Minibinder variants against an antitoxin SocA-like Panacea domain

The target was a bacterial antitoxin SocA-like Panacea domain-containing protein.

Target sequence: MYNPITIANYFIYKSIDEGMPITPMKVLKLVYIAHGWHLGLRKEPLLTEQTEAWKYGPVVESVYRAFKIFGKGDIDGLKFFSRSDKTEFDELLSNQDDKLFLDKIWDTYKPFSGTQLSNLTHMENTPWYITWHENGGSLMHGAIIPNNLIKIHYEEKAVKNNA

Starting binder sequence: DEESDEEELEKMYLAEAKENGVYAIQYANEKGDKKKLKKAKKAVKKTEKKADKLMGSLLKEYGYIK

Here is the predicted structure of the unmutated complex.
Amino acid sequence: MYNPITIANYFIYKSIDEGMPITPMKVLKLVYIAHGWHLGLRKEPLLTEQTEAWKYGPVVESVYRAFKIFGKGDIDGLKFFSRSDKTEFDELLSNQDDKLFLDKIWDTYKPFSGTQLSNLTHMENTPWYITWHENGGSLMHGAIIPNNLIKIHYEEKAVKNNA
Amino acid sequence: DEESDEEELEKMYLAEAKENGVYAIQYANEKGDKKKLKKAKKAVKKTEKKADKLMGSLLKEYGYIK
């Protein structure tokens, strides 16, 4: 498991390396989507933090807070808020299996805007939709999207797309 | 009093959506704009199909396709 900032920094690293700009909205949704596929394909959480249902989709609060200063603009560098953030990022770079997983997530989703990615999470039968519309998330602040619900969704998605 | 994080995120989302010409499902739904909501959902399904085509390498790595 990684701090969500570490995963965000990895996607920002890829965006800079490939010359493909990334916004705060895009990195926020990529971190969530990566966590979802990690649960569905690798069967374990990617993130050390829970995800929340906000009006405009799933949010990992620490990633939002770290990068919201850029607004709708492009993120132009990695963010290390402590020495442990830098250490964890370097550990990720040394883990070839985790890098391979994240690279495949990046390659799948890099052509889409943050808003397009956010809209994917709003479809009926998604974990966000169930939490927000069916389980009372719209009536409370920061309703938790259960990892079990996310895992089931991405497991189903993997099976559905094997045709 | 400062703007809530959720209000701030909404502004970021709508600004990016406007800049990219992408319809916001939640915004259309809140306004009761059934025509824009249907159009936004159709565009999301198109995005989903494109992502599905691109995820082959990911699914192959984990044994879901050959």

All structures and effects on binding were computed, and none was measured.

1. The K41->R variant was predicted to bind about as strongly as the starting design, which remained the working design. In binder helix 3, lysine had only grazed target E124, whereas arginine formed a salt bridge with it. The added charge pair brought no evident benefit.

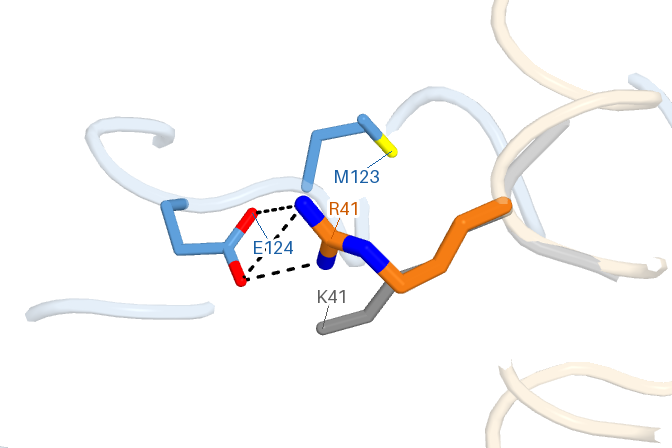
K41->R near target M123 and E124, with the old side chain gray, the new one orange and target residues blue. These views use one predicted model apiece and draw its polar contacts as dashes; the text follows the consensus of the predictions, so the two can differ.

2. With M12->I and E48->D, the modelled binder appeared to hold the target about as tightly, and neither swap was kept. In helix 1, the branched isoleucine retained target G71 but traded P24 and K68 for K72. In helix 3, the shorter acid preserved the salt bridge to target K157 and also met L120.

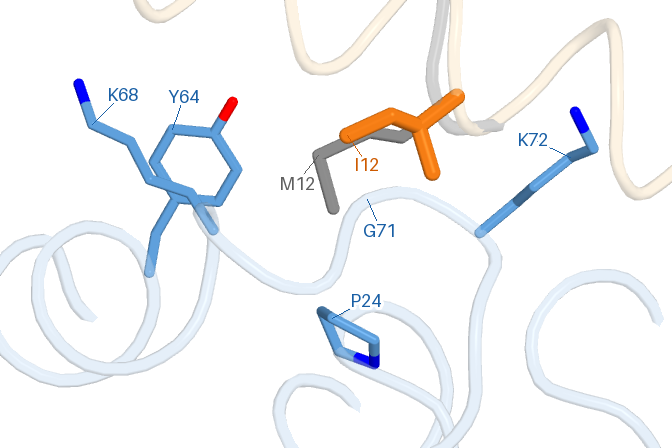
M12->I with target P24, K68, G71 and K72.

3. The variant carrying N20->H and E61->K was computed to associate about as readily as the working design, which stayed unchanged. Histidine in helix 1 rested against target S113, which asparagine had hardly reached. Lysine in helix 3 gave up glutamate's packing against target L100 and K104 and merely brushed D97. These changes may have been minor or may have offset each other.

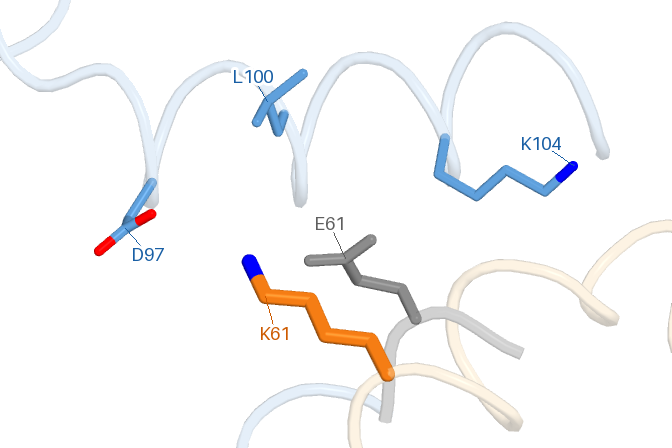
E61->K with target D97, L100 and K104.

4. D5->T and Y23->W were expected to leave affinity roughly intact and were not adopted. Threonine in helix 1 still lay against target W54 and Y64. It lost salt bridges to target R65 and K68 but also removed a like-charge encounter with target E61, a possible compensation. Binder loop position 23 hydrogen-bonded to target N119 through its backbone with either ring.

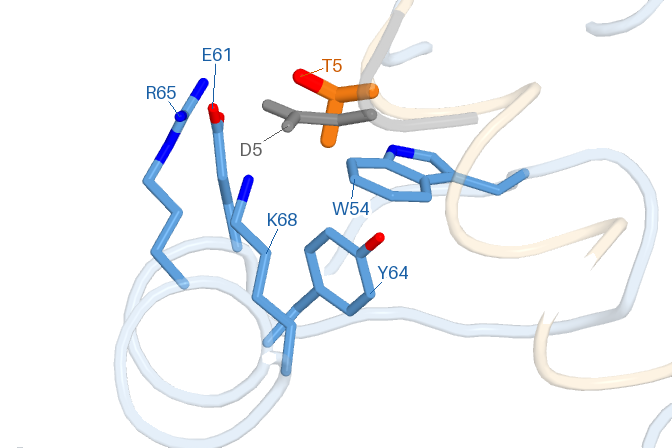
D5->T with target W54, E61, Y64, R65 and K68.

5. The prediction for E8->Q with A51->F was a probable loss in affinity, and both were dropped. Glutamine in helix 1 lost the acid's hydrogen bond to target Y64 and salt bridge to K68. In helix 3, phenylalanine reached beyond alanine's partner, target F112, to Y109, L117 and L120. Either the lost polar bonds or the added bulk could have been responsible.

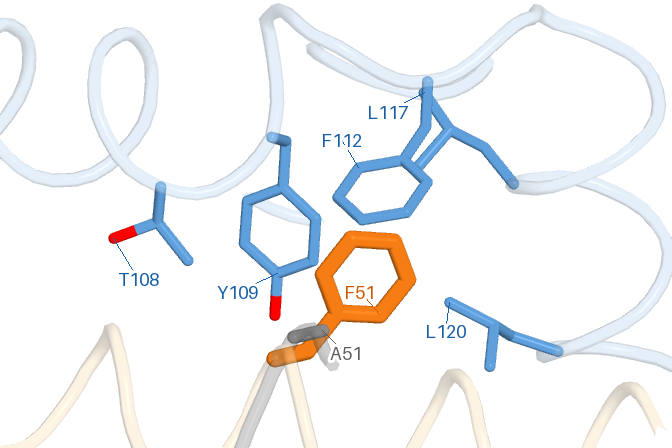
A51->F with target Y109, F112, L117 and L120.

6. The computed verdict on Q26->E with T47->M was essentially unchanged binding, so the working design stood. Glutamate in helix 2 stayed against target Y56 and W128, left H122 and hydrogen-bonded to H133. Methionine in helix 3 added target Q116 and L117 to threonine's F112 and L120. However, binder K50, A51 and L54 all came away from target F112, suggesting that packing was mostly redistributed.

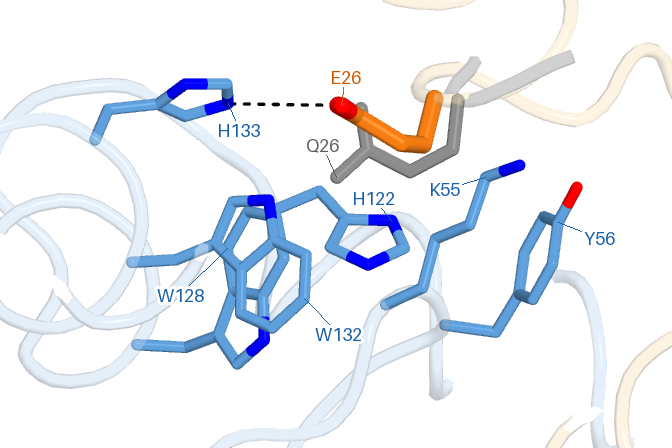
Q26->E with target Y56, H122, W128 and H133.

7. The variant with N29->R and D52->L was predicted to bind more strongly and became the working design. Asparagine in helix 2 had lacked a stable partner, while arginine bridged to target E124, hydrogen-bonded to the H122 backbone and lay against Y129. In helix 3, leucine replaced aspartate's polar bonds to target K157 and N161 with packing against both and against W37, whose ring plausibly suited a nonpolar neighbor. This variant could not separate the two contributions.

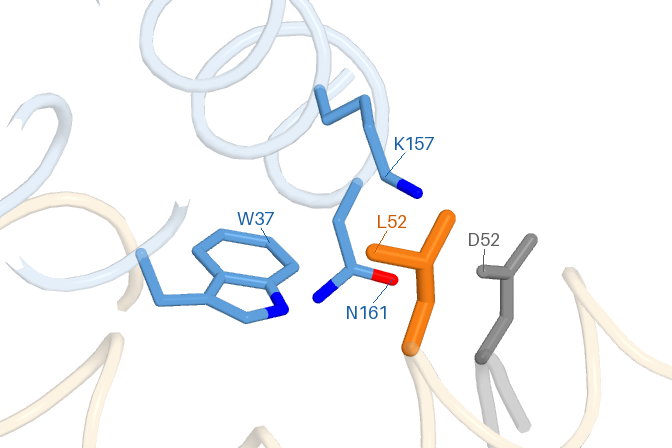
D52->L with target W37, K157 and N161.

8. With R29->E, the modelled binder appeared to hold the target less tightly, so arginine stayed. Glutamate lost the links from helix 2 to target H122, E124 and Y129 and formed no lasting replacement. It also brought a negative charge toward target E124, so repulsion was a plausible cause.

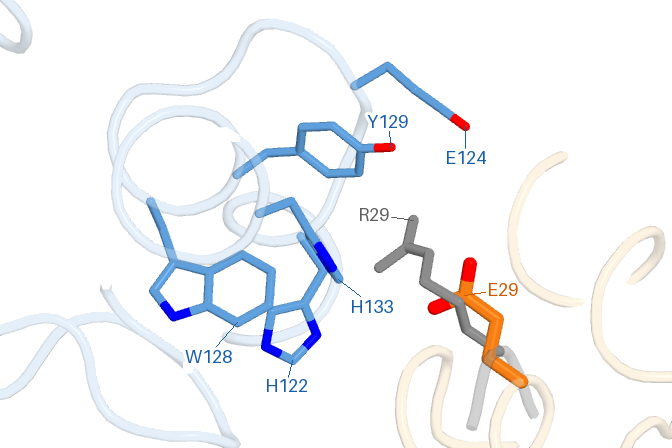
R29->E with target H122, E124 and Y129.

9. The E10->K variant was computed to associate more readily and was carried forward. Lysine in helix 1 kept the packing against target Y56 but lost glutamate's hydrogen bond to it and the salt bridge to target K55. Those losses did not explain a gain. Binder E6, however, newly packed against target K55 and bonded to its backbone, and binder D5 gained a hydrogen bond to target Y64, so the helix may have settled more favorably.

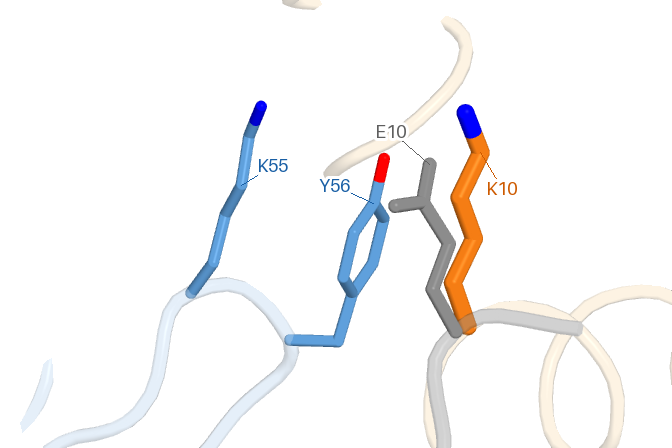
E10->K with target K55 and Y56.

10. K10->F and E16->N, both in helix 1, were expected to lower affinity and were discarded. Phenylalanine lay against target Y56 as lysine had. The shorter asparagine lost glutamate's hydrogen bonds to target T23 and the G114 backbone, touching T115 instead. That was the more visible change, but neither swap was tested alone.

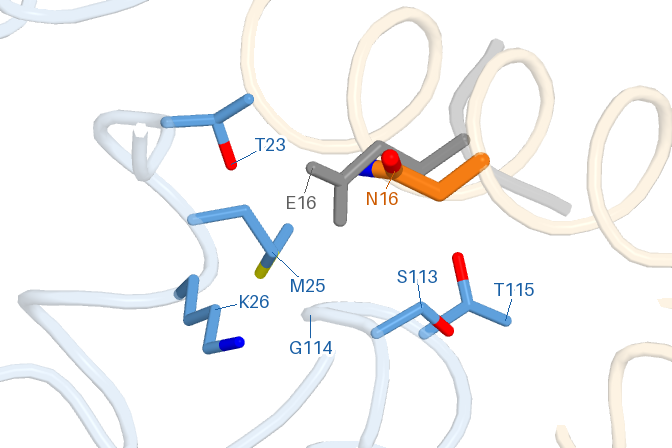
E16->N with target T23, G114 and T115.

11. For E6->F with E16->R, the prediction was probably no real difference, and neither was retained. In helix 1, phenylalanine kept target W54 and K55 and added W132, but lost the bond to the K55 backbone. Arginine left target T23 and G114 and found no consistent partner. The bonds made by binder E16 thus seemed dispensable here, unless the new aromatic packing made up for them.

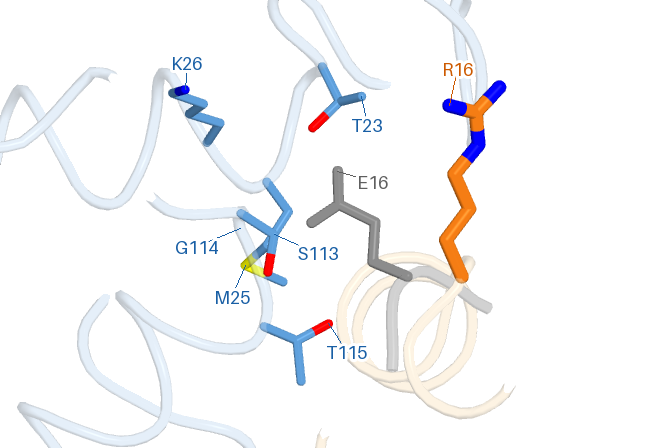
E16->R with target T23, G114 and T115.

12. The computed verdict on M55->K with Y62->V was reduced binding, and both helix 3 swaps were rejected. Lysine retained target W37 and T108 but lost I105, placing a charge on a largely nonpolar surface. Valine lost tyrosine's packing against target L41 and R42 and its hydrogen bond to R42. Either change could have loosened this end of the interface.

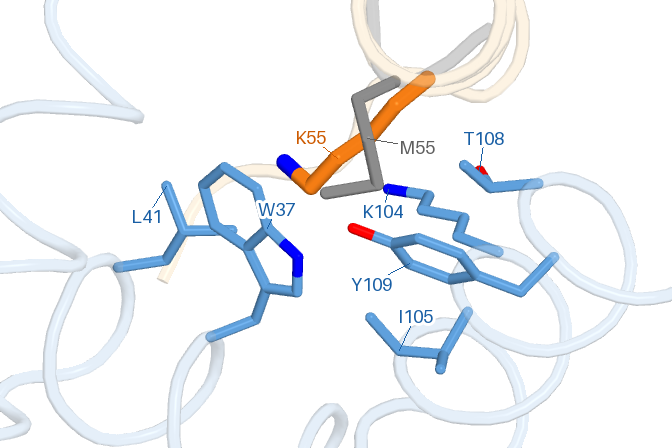
M55->K with target W37, I105 and T108.

13. The K10->R variant was predicted to bind about as strongly as the working design, which kept lysine. Arginine preserved the packing of helix 1 against target Y56 and added a hydrogen bond to it. Glutamate had made such a bond too, so bonding to that tyrosine did not seem to decide the preference here.

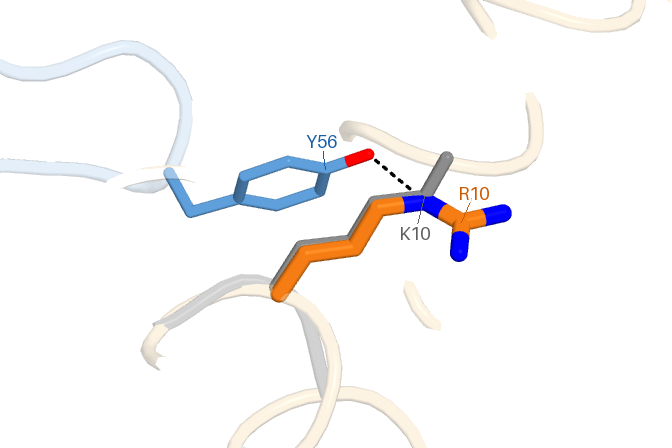
K10->R with target Y56.

14. With Y23->L and V44->T, the modelled binder appeared to hold the target more tightly, and both swaps entered the working design. Leucine in the loop kept the backbone hydrogen bond to target N119. Threonine in helix 3, similar to valine in shape but bearing a hydroxyl, met the same target residues, N119, L120 and M123. The contacts neither explained the gain nor showed which swap produced it.

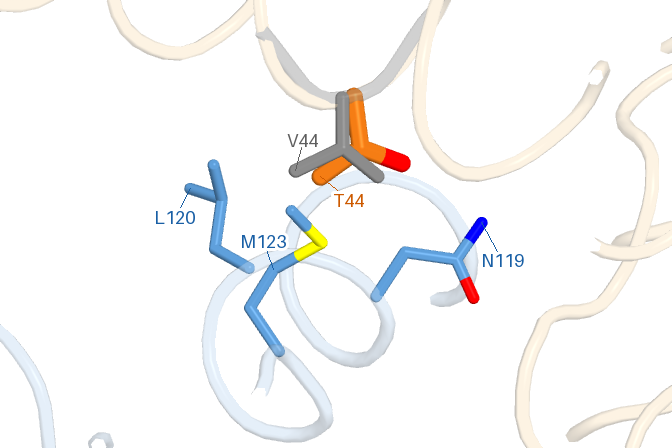
V44->T with target N119, L120 and M123.

15. K35->E was expected to leave affinity about where it was and was not taken up. Neither side chain at this helix 3 position made a persistent contact with the target, which probably explained why reversing the charge mattered so little.

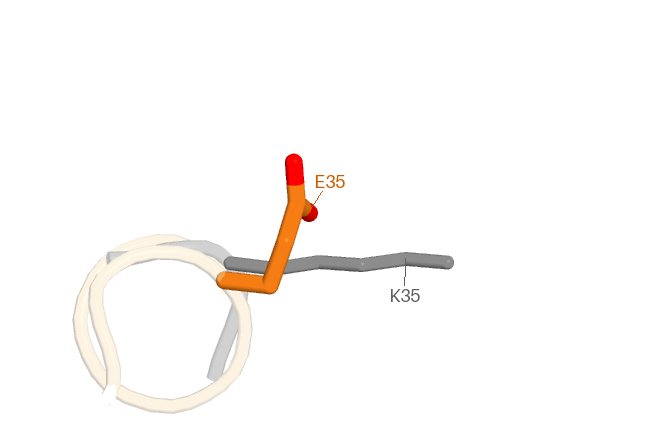
K35->E, with no target residue near enough to be drawn.

16. The prediction for R29->V was probably no real change in affinity, and arginine remained. Valine in helix 2 lost the contacts with target H122, E124 and Y129, as glutamate had, yet escaped the penalty. Avoiding an acid here therefore seemed more important than keeping arginine's bonds. This also hinted that D52->L drove the gain in variant 7, although the working design had changed since then.

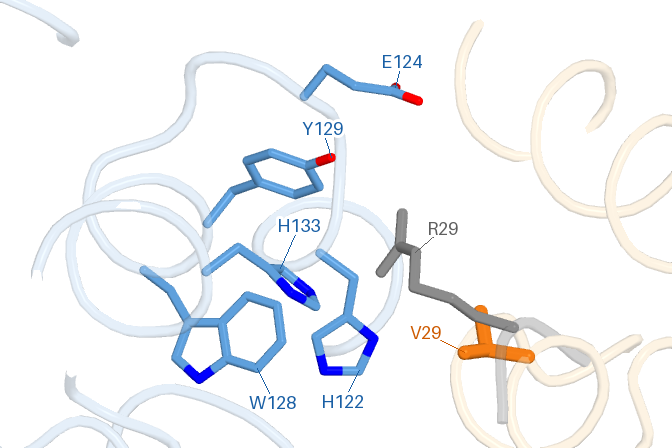
R29->V with target H122, E124 and Y129.

17. The computed verdict on L23->K with T47->M was weaker binding, and neither was kept. Lysine preserved the loop's backbone bond to target N119. Methionine in helix 3 again added target Q116 and L117, while binder K50 lost target F112. Because T47->M had been tolerated in variant 6, lysine was the likelier cause, but the accompanying swap and the background both differed.

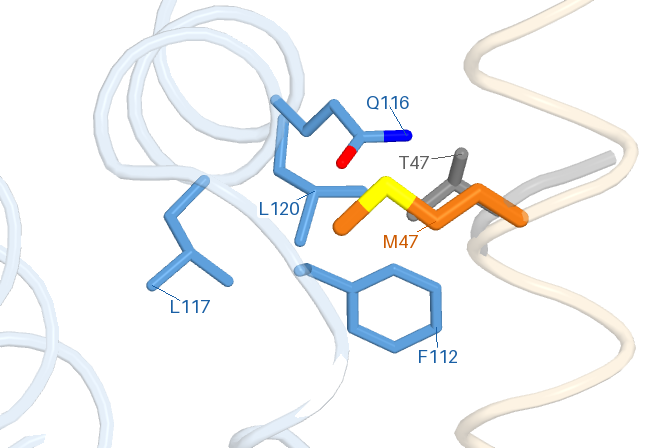
T47->M with target F112, Q116, L117 and L120.

The best design was variant 14, which combined E10->K, Y23->L, N29->R, V44->T and D52->L. It ranked far above the start in predicted binding, and its interface was modelled with confidence.

Final binder sequence: DEESDEEELKKMYLAEAKENGVLAIQYAREKGDKKKLKKAKKATKKTEKKALKLMGSLLKEYGYIK

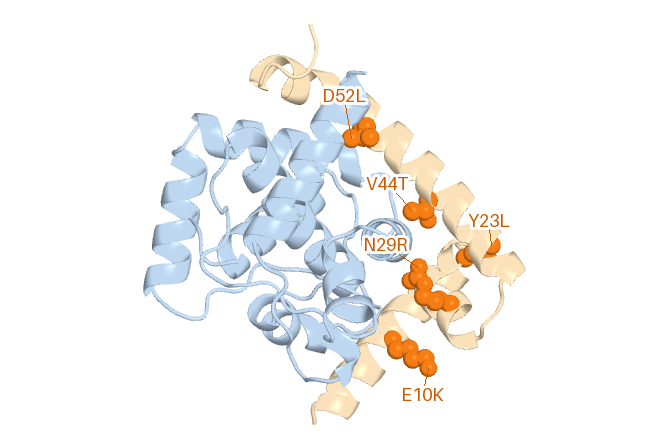
The final complex, with the target pale blue, the binder pale orange and side chains that differ from the start as orange spheres.

The predictions favored a binder that engaged the target with all three helices. In helix 1, L9 and Y13, neither of them varied, together covered target M25, W54, Y56 and Y64, while D5 and E16 supplied polar bonds. Binder position 10 did better with lysine than glutamate, and arginine served about equally well. Near target N119, the favored pairing was leucine at binder position 23 with threonine at 44. In helix 2, I25 and Q26 lay against target H122, and position 29 accepted arginine or valine. Along the target surface around W37 and L41, the favored design presented large nonpolar or aromatic side chains: L52, M55, L58, L59 and Y62.

The clearest thing to avoid was glutamate at binder position 29, near target E124. The predictions also disfavored E8->Q with A51->F, K10->F with E16->N, M55->K with Y62->V, and L23->K with T47->M, though only as pairs. An extra salt bridge or hydrogen bond, as at binder positions 41 and 10, was not enough by itself to improve predicted binding.